Designing a minibinder against a bacterial GST C-terminal domain-containing protein

The surface our binder covers is mostly helical, a stretch of nonpolar and aromatic side chains interspersed with polar and charged groups. It belongs to a bacterial GST C-terminal domain-containing protein.

Here is the target sequence: MPMDVKGRSKVMQWLMFQMGGIGPMMGQANVLYRYFPEKIPAAIDRYQGESTRLFRVMDGHLKDHEYLAGDYSIADIANWAWVRIHKWSGVSTEGMPHLQRWIDTIRARPAVQKGIEMPPSNLNMRVDDESKAKQFAEEARKMVETGKGREAGV

And here is the starting minibinder, 92 residues long: SSDSDLMVAFMGMNLDGNIFYVIVEFDKDTGKYYIYTGVLSGDDDDDDVEIFELYEAKTEEELEMILVNALIRAAERFLNSNGDFSDFDFDD

The two are predicted to dock like this:
């Protein structure tokens, strides 16, 4: 989804919000709340509480914005994929009407409904070229370590 | 020459230090999108990369559909990697 520099910067900021906030905090909340055999209330409360705080940041922003970065973008999809399972992590959206509207708006999109239900029937391919697989791994590792969203391709 | 934009759409490190990812590539020459999902080992082994899925999208509608699926599945794989995936229950 091409965007101007200012629009692309906002998309990257909300992607970082997901990668550094929503995903890690909800993921830790989920592990501790749902999967750990011994419940540790203080740890559960910490991660669910931070997830709730992040939800309130999103709700406050969405009061005056239809989507996170302005126009609908991959930043919405990345955050939505986590926020939609808030009950699984034990995190409520009660009192967050703008976040609730955003969840429902994205869920109602035909492409989103198709994506939720899509089996990976068109592509199931592994990378056949081991050299290309190693090259791709290096690119992914660099992106993980630096947070860069772009490489110069020449 | 090929000119591409790359964007990380998901990243999560599990308790074992493995990194689950979704990356979107936009090829400016062809106007196509590629979506890569996989895992990186925390140990820097040369054979530590596994690509779970590779998708090509020719339209923004296809991109949206595929990316939603890839991100949901990446989150599920990440969560299951920290616990027993036999507890993964779609009825819940």
């Amino acid at each position: 989804m091409p965007m101007d520099v200012k629009g692309r910067s906002k998309v990257m900021q909300w992607l970082m919000f997901q990668m550094g906030g929503i995903g890690p905090m909800m993921g830790q909340a989920n592990v501790l709340y749902r999967y750990f055999p011994e419940k540790i209330p203080a740890a559960i409360d910490r991660y669910q509480g931070e997830s709730t705080r992040l939800f309130r940041v999103m709700d406050g922003h969405l009061k005056d914005h239809e989507y996170l970065a302005g126009d609908y973008s991959i930043a919405d999809i990345a955050n939505w994929a986590w926020v939609r399972i808030h009950k699984w992590s034990g995190v409520s959206t009660e009192g967050m009407p703008h976040l609730q509207r955003w969840i429902d708006t994205i869920r109602a999109r035909p492409a989103v409904q198709k994506g939720i239900e899509m089996p990976p029937s068109n592509l199931n391919m592994r990378v056949d070229d081991e050299s290309k697989a190693k090259q791709f791994a290096e690119e992914a590792r660099k992106m993980v370590e630096t947070g860069k969203g772009r490489e110069a391709g020449v | 020459s090929s000119d591409s934009d790359l964007m990380v759409a998901f990243m999560g490190m599990n308790l074992d230090g493995n990194i689950f990812y979704v990356i979107v590539e936009f090829d400016k020459d062809t106007g196509k999108y590629y979506i890569y999902t996989g895992v990186l080992s925390g140990d820097d082994d040369d054979d530590d990369v596994e690509i779970f899925e590779l998708y090509e999208a020719k339209t923004e509608e296809e991109l949206e559909m595929i990316l939603v699926n890839a991100l949901i599945r990446a989150a599920e794989r990440f969560l299951n990697s920290n616990g027993d995936f036999s507890d993964f229950d779609f009825d819940d």

Every structure and outcome here is computed, with each verdict coming from a prediction model's interface score and none from an experiment. Each mutant is made from the best design so far and compared with it, and the changes are always in the binder.

We begin with Glu60Met and Asn69Val, in the binder's first helix, and the mutant ranks lower. Met60 rests against the target's Met1, which glutamate only grazed. Val69 touches the target's Gly115, Met118 and Leu123, but gives up asparagine's hydrogen bonds to the backbone of Gly115 and Met118. That loss may be the cost, though the changes are not tested separately.

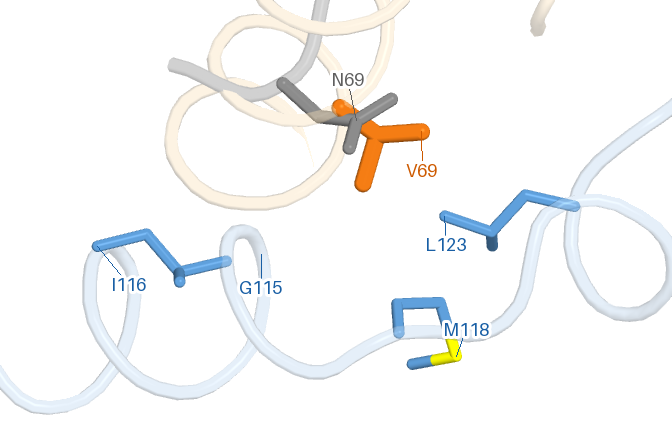
Asn69Val is shown with the old side chain in gray, the new one in orange, and target residues Gly115, Ile116, Met118 and Leu123 in blue. Throughout, dashed lines are the polar contacts of just the one model drawn; a bond that most other predictions lack is treated as absent in the text.

Asp48Glu in a loop, with Ile51Tyr in the fourth strand, leaves the ranking about the same. Neither acid at position 48 steadily engages the target. Ile51 lay against the target's Phe136, whereas tyrosine finds no lasting partner, so that contact seems dispensable.

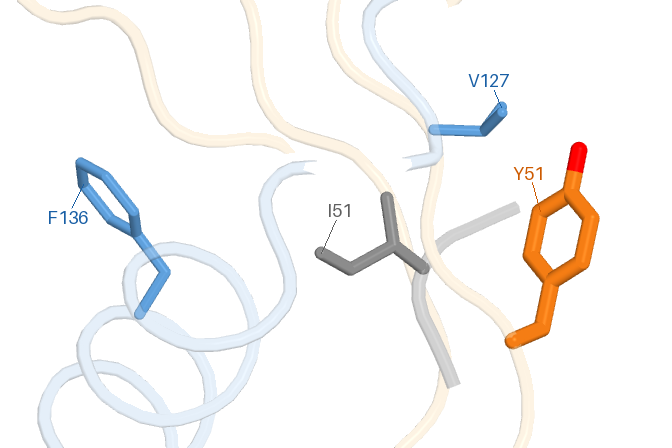
Ile51Tyr is shown with target residues Val127 and Phe136.

With Met7Glu, in the first strand, predicted binding is essentially unchanged. Methionine sat among the target's Met12, Leu15 and Ile74; glutamate only brushes Met12 and Leu15. A charge is a poor match for such greasy neighbors, so this contact probably contributes little.

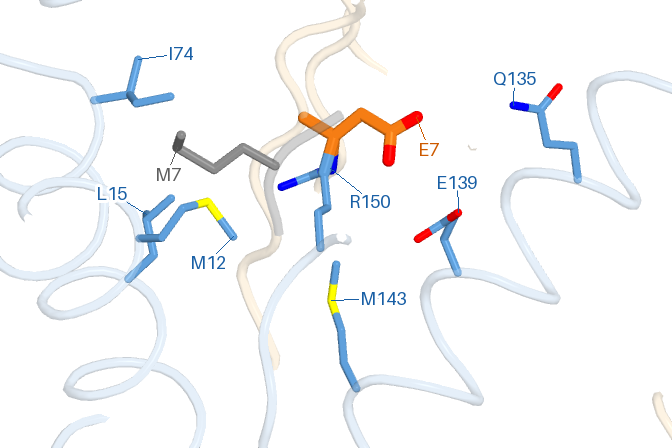
Met7Glu appears with target residues including Met12, Leu15 and Ile74.

Glu64His, in the first helix, is inferior by the score. Glutamate made a salt bridge with the target's Arg109 and a hydrogen bond to its Tyr72, while fitting against Tyr72, Ile77, Ala111 and Val112. Histidine keeps only the packing with Tyr72 and Ile77. A mostly neutral ring is presumably a poor substitute for an acid beside arginine.

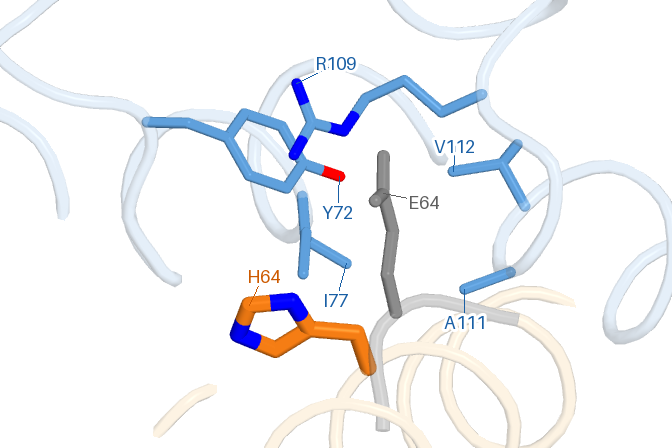
Glu64His is shown among target residues Tyr72, Ile77, Arg109, Ala111 and Val112.

The predicted effect of Met11Val, in the first strand, is neutral. Methionine's contacts with the target's Met19 and Val144 give way to a backbone hydrogen bond with its Trp82. The binder's Phe10 meanwhile leaves Trp82 for the target's Gln18, Met19 and Gly23, which may compensate.

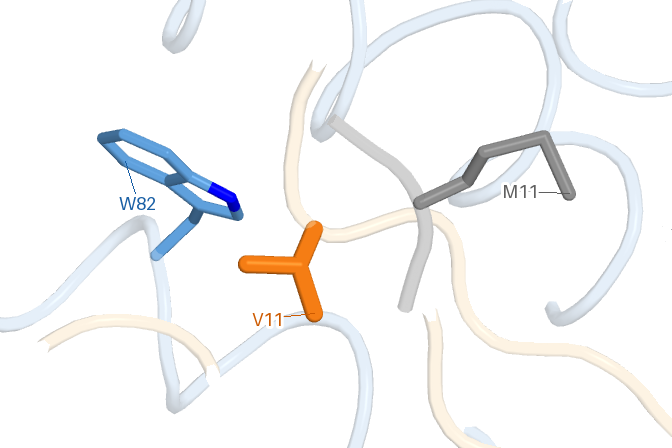
Met11Val is shown beside target Trp82, with the old binder laid onto the new pose.

Next come Glu60Tyr and Asn82Glu, both in the first helix, and the mutant ranks about level. Tyr60 merely skims the target's Met1, Tyr72, Ser73 and Ile74, and Glu82 touches the target's Val31 as asparagine did. New backbone hydrogen bonds elsewhere, to the target's Gln18 and Gln28, bring no net benefit.

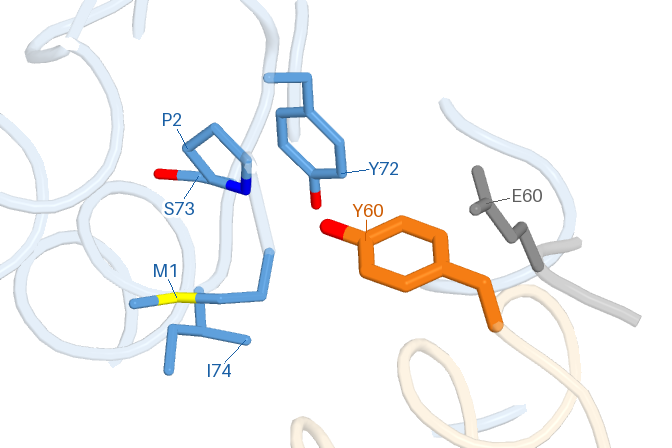
Glu60Tyr appears with target residues including Met1, Tyr72, Ser73 and Ile74.

Tyr55Asn, in the fourth strand, makes little difference to the score. Packing against the target's Leu123 is exchanged for a hydrogen bond to its Ser121. The pose shifts, and the binder's Glu25 pairs with the target's Lys132 while some nonpolar strand contacts disappear. The gains and losses seem to balance.

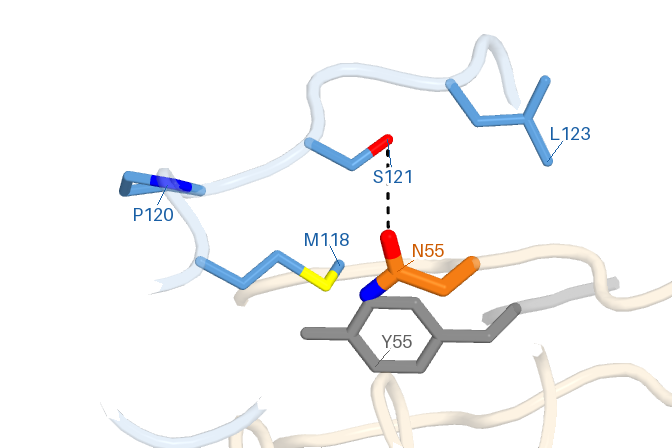
Tyr55Asn is shown with target residues Met118, Pro120, Ser121 and Leu123.

With Glu56Asp in the fourth strand and Glu64Gln in the helix, predicted binding is far weaker. Position 56 has no stable contact before or after. Gln64 hydrogen bonds to the target's Tyr72 and Arg109, but loses the salt bridge and the contact with the target's Val112. Glutamine has nearly glutamate's shape, so the missing charge is the likely cause, although Glu56Asp cannot be excluded.

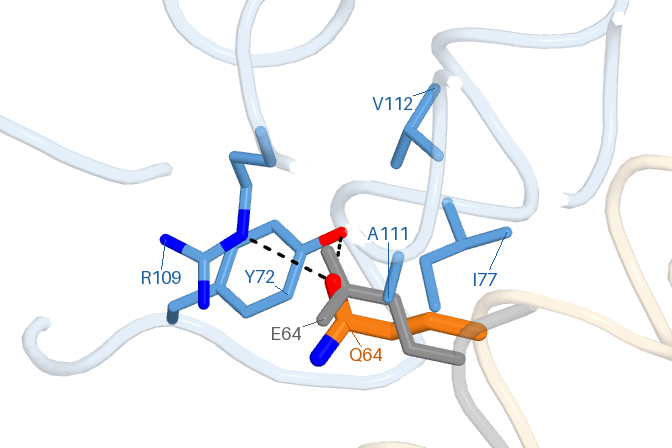
Glu64Gln is shown among target residues Tyr72, Ile77, Arg109, Ala111 and Val112.

Glu64Lys with Leu79Pro, both in the helix, ranks far lower. Lys64 retains only the target's Ile77 and brings a positive charge to the position that paired with Arg109. Residue 79 moves from the target's Asn30 and Trp82 to its Tyr35, and proline can also distort a helix. Either change could contribute.

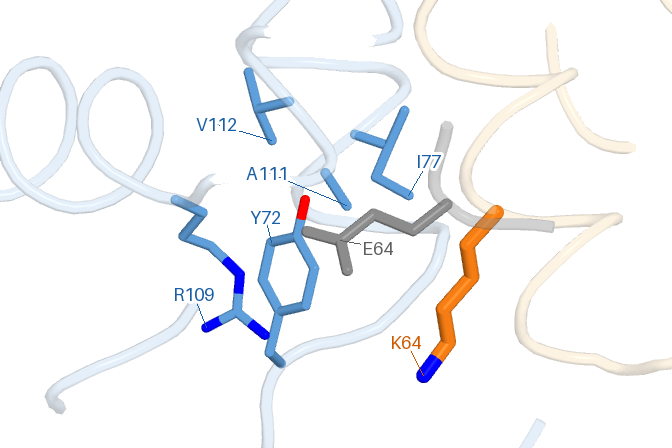
Glu64Lys appears with target residues Tyr72, Ile77, Arg109, Ala111 and Val112.

Asp5Phe in a loop and Tyr36Leu in the third strand have no clear predicted effect. Position 5 trades a salt bridge with the target's Arg8 for nonpolar contact with its Ile74, and Leu36 meets the target's Phe136 as tyrosine did. Apparently not every salt bridge is equally valuable.

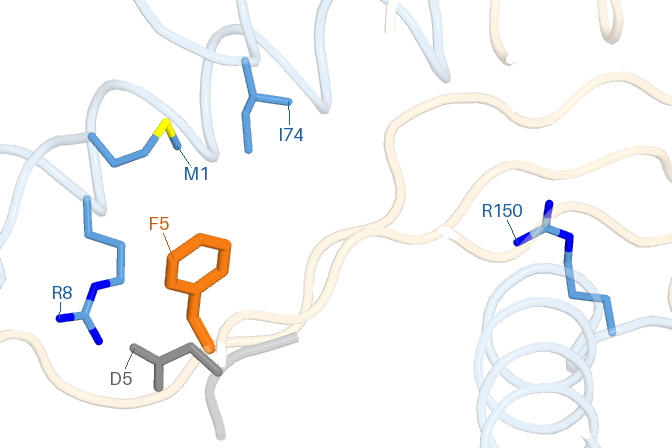
Asp5Phe is shown with target residues Met1, Arg8, Ile74 and Arg150.

Glu64Leu, on its own, is far inferior by the score. Leucine still lies against the target's Tyr72 and Ile77, but can form neither the hydrogen bond nor the salt bridge, and the neighboring binder residue Met65 loses the target's Met118. Nonpolar contact alone seems insufficient here.

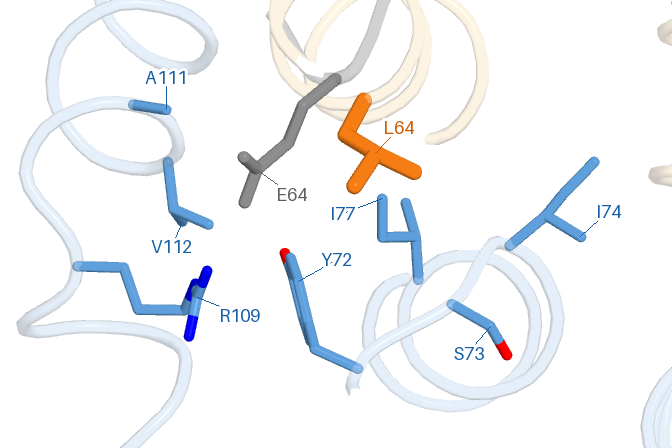
Glu64Leu is shown among target residues including Tyr72, Ile77 and Arg109.

For Asp44Trp in a loop and Leu79Val in the helix, the ranking hardly moves. Trp44 gives up a salt bridge with the target's Arg141 and finds no steady replacement. Val79 touches the target's Tyr35 instead of Asn30 and Trp82. Gains elsewhere, including a backbone hydrogen bond between the binder's Phe90 and the target's Arg84, may offset the losses.

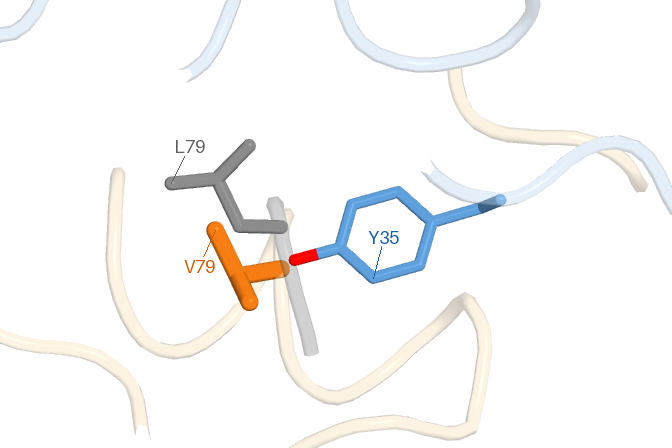
Leu79Val is shown beside target Tyr35, with the old binder laid onto the new pose.

Glu60Gln in the helix and Asp92Leu at the binder's C-terminus leave predicted binding much as it was. Position 60 still only grazes the target's Met1. Leu92 makes glancing contact with the target's Arg84 and Ile85, where aspartate had no steady partner. Both positions look peripheral, and the starting sequence remains the best design so far.

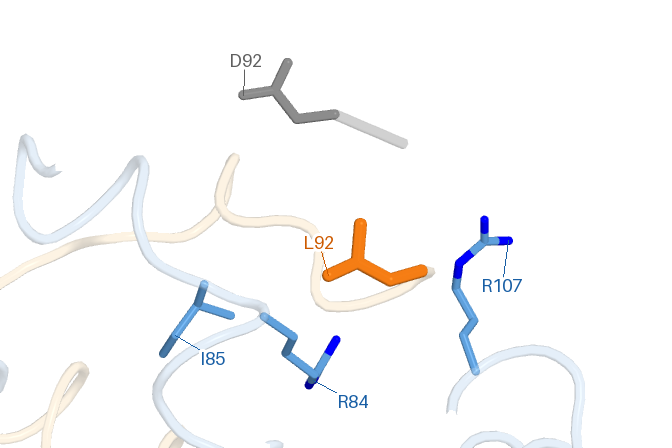
Asp92Leu appears with target residues Arg84, Ile85 and Arg107, the old binder overlaid on the new pose.

Phe85Asn, in the loop after the helix, ranks higher and is carried forward. Neither side chain holds a steady contact with the target, although the binder's Phe78 now reaches the target's Val31. That contact also appeared in the neutral Glu60Tyr and Asn82Glu mutant, so the contacts do not really explain this result.

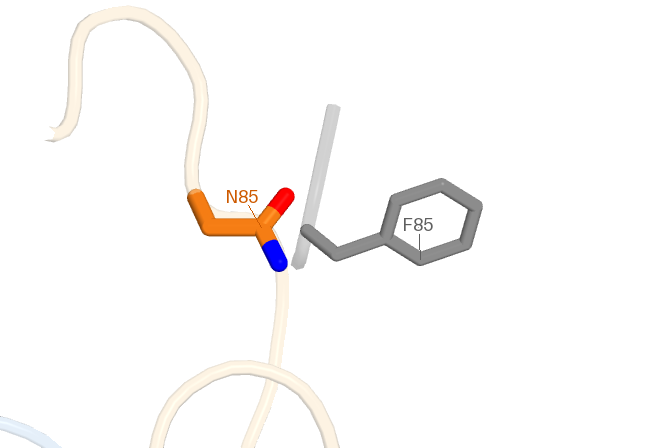
Phe85Asn is shown with the old binder laid onto the new pose and no target residue near enough to draw.

With Met11Ile in the first strand and Leu79Glu in the helix, the predicted effect is positive, and both changes are kept. In the Phe85Asn design, Met11 already made a backbone hydrogen bond to the target's Trp82, and isoleucine preserves it. Leu79 in that design simply leaned on the target's Tyr35. Glu79 fits against the target's Asn30 and Tyr35 and hydrogen bonds to both, as well as to Trp88.

These target side chains can all donate hydrogen bonds, so a carboxylate plausibly suits them, but the credit belongs to the pair of changes. Nearby, the binder's Asn85 and Phe88 settle against the target's Trp88 and Ile85, respectively, while the binder's Asn69 loses its hydrogen bond to the target's Met118.

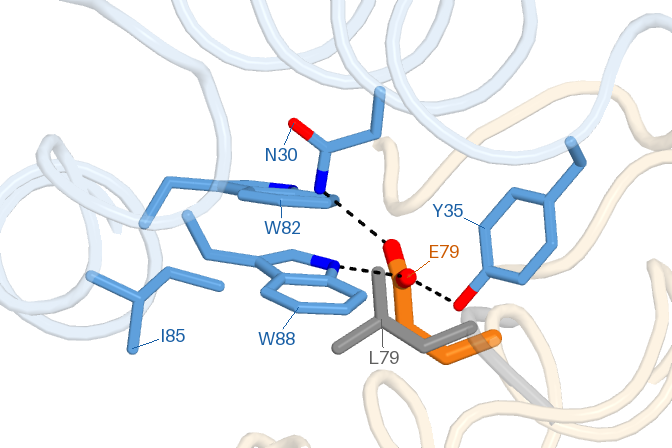
Leu79Glu is shown among target residues Asn30, Tyr35, Trp82, Ile85 and Trp88.

Leu54Phe, in the fourth strand, ranks about level with the best design so far and is not kept. The ring touches the target's Met125, whereas leucine touched its Arg126. The binder's Asn69 regains its bond to the target's Met118, but the salt bridge from binder Glu25 to target Lys132 is lost, in what looks like an even trade.

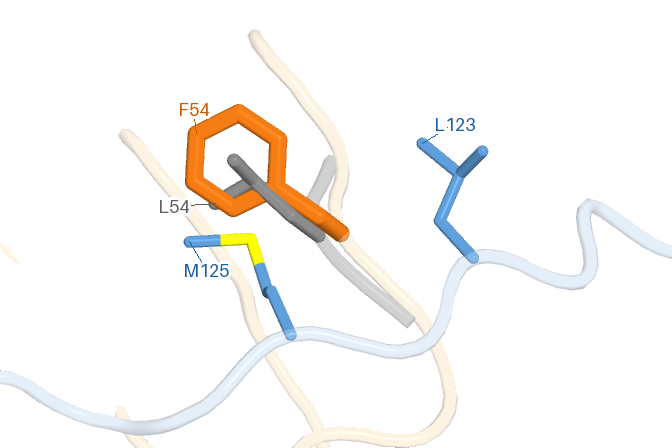
Leu54Phe appears with target residues Leu123 and Met125, the old binder overlaid on the new pose.

The best design overall carries Met11Ile, Leu79Glu and Phe85Asn. It ranks far higher than the start, and its interface is predicted with confidence.

Here is its sequence: SSDSDLMVAFIGMNLDGNIFYVIVEFDKDTGKYYIYTGVLSGDDDDDDVEIFELYEAKTEEELEMILVNALIRAAERFENSNGDNSDFDFDD

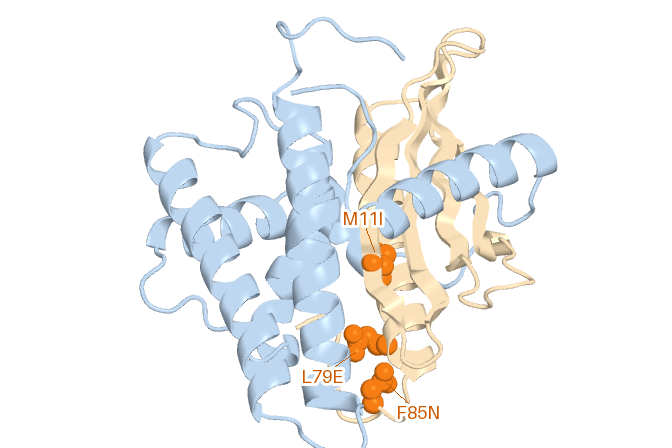
The final complex is shown with the target in pale blue, the binder in pale orange, and the side chains that differ from the start as orange spheres.

So what does this target want from a binder? Most clearly, the predictions favor glutamate at binder position 64, paired with the target's Arg109 and Tyr72. Along the same helix, they favor a hydrogen bond acceptor such as glutamate at 79, facing the target's Asn30, Tyr35 and Trp88, at least alongside isoleucine at 11. They prefer asparagine to phenylalanine at 85, and possibly favor asparagine at 69, where it bonds to the target's backbone.

Nonpolar side chains supply much of the remaining modelled interface. The binder's Leu67, Val68, Leu71 and Ile72 cover the target's Ile74, Ile77, Val112 and Ile116, while its strand residues Phe10, Ile19, Tyr21 and Ile23 cover the target's Met19, Phe136, Ala140 and Val144. These binder positions are never varied, so their importance is inferred from the structure alone.

Positions 5, 7, 36, 44, 48, 51, 54, 55, 82 and 92 tolerate the changes tried, without benefit. The main thing to avoid is replacing Glu64: every mutant that does so, whether with histidine, glutamine, lysine or leucine, has weaker predicted binding.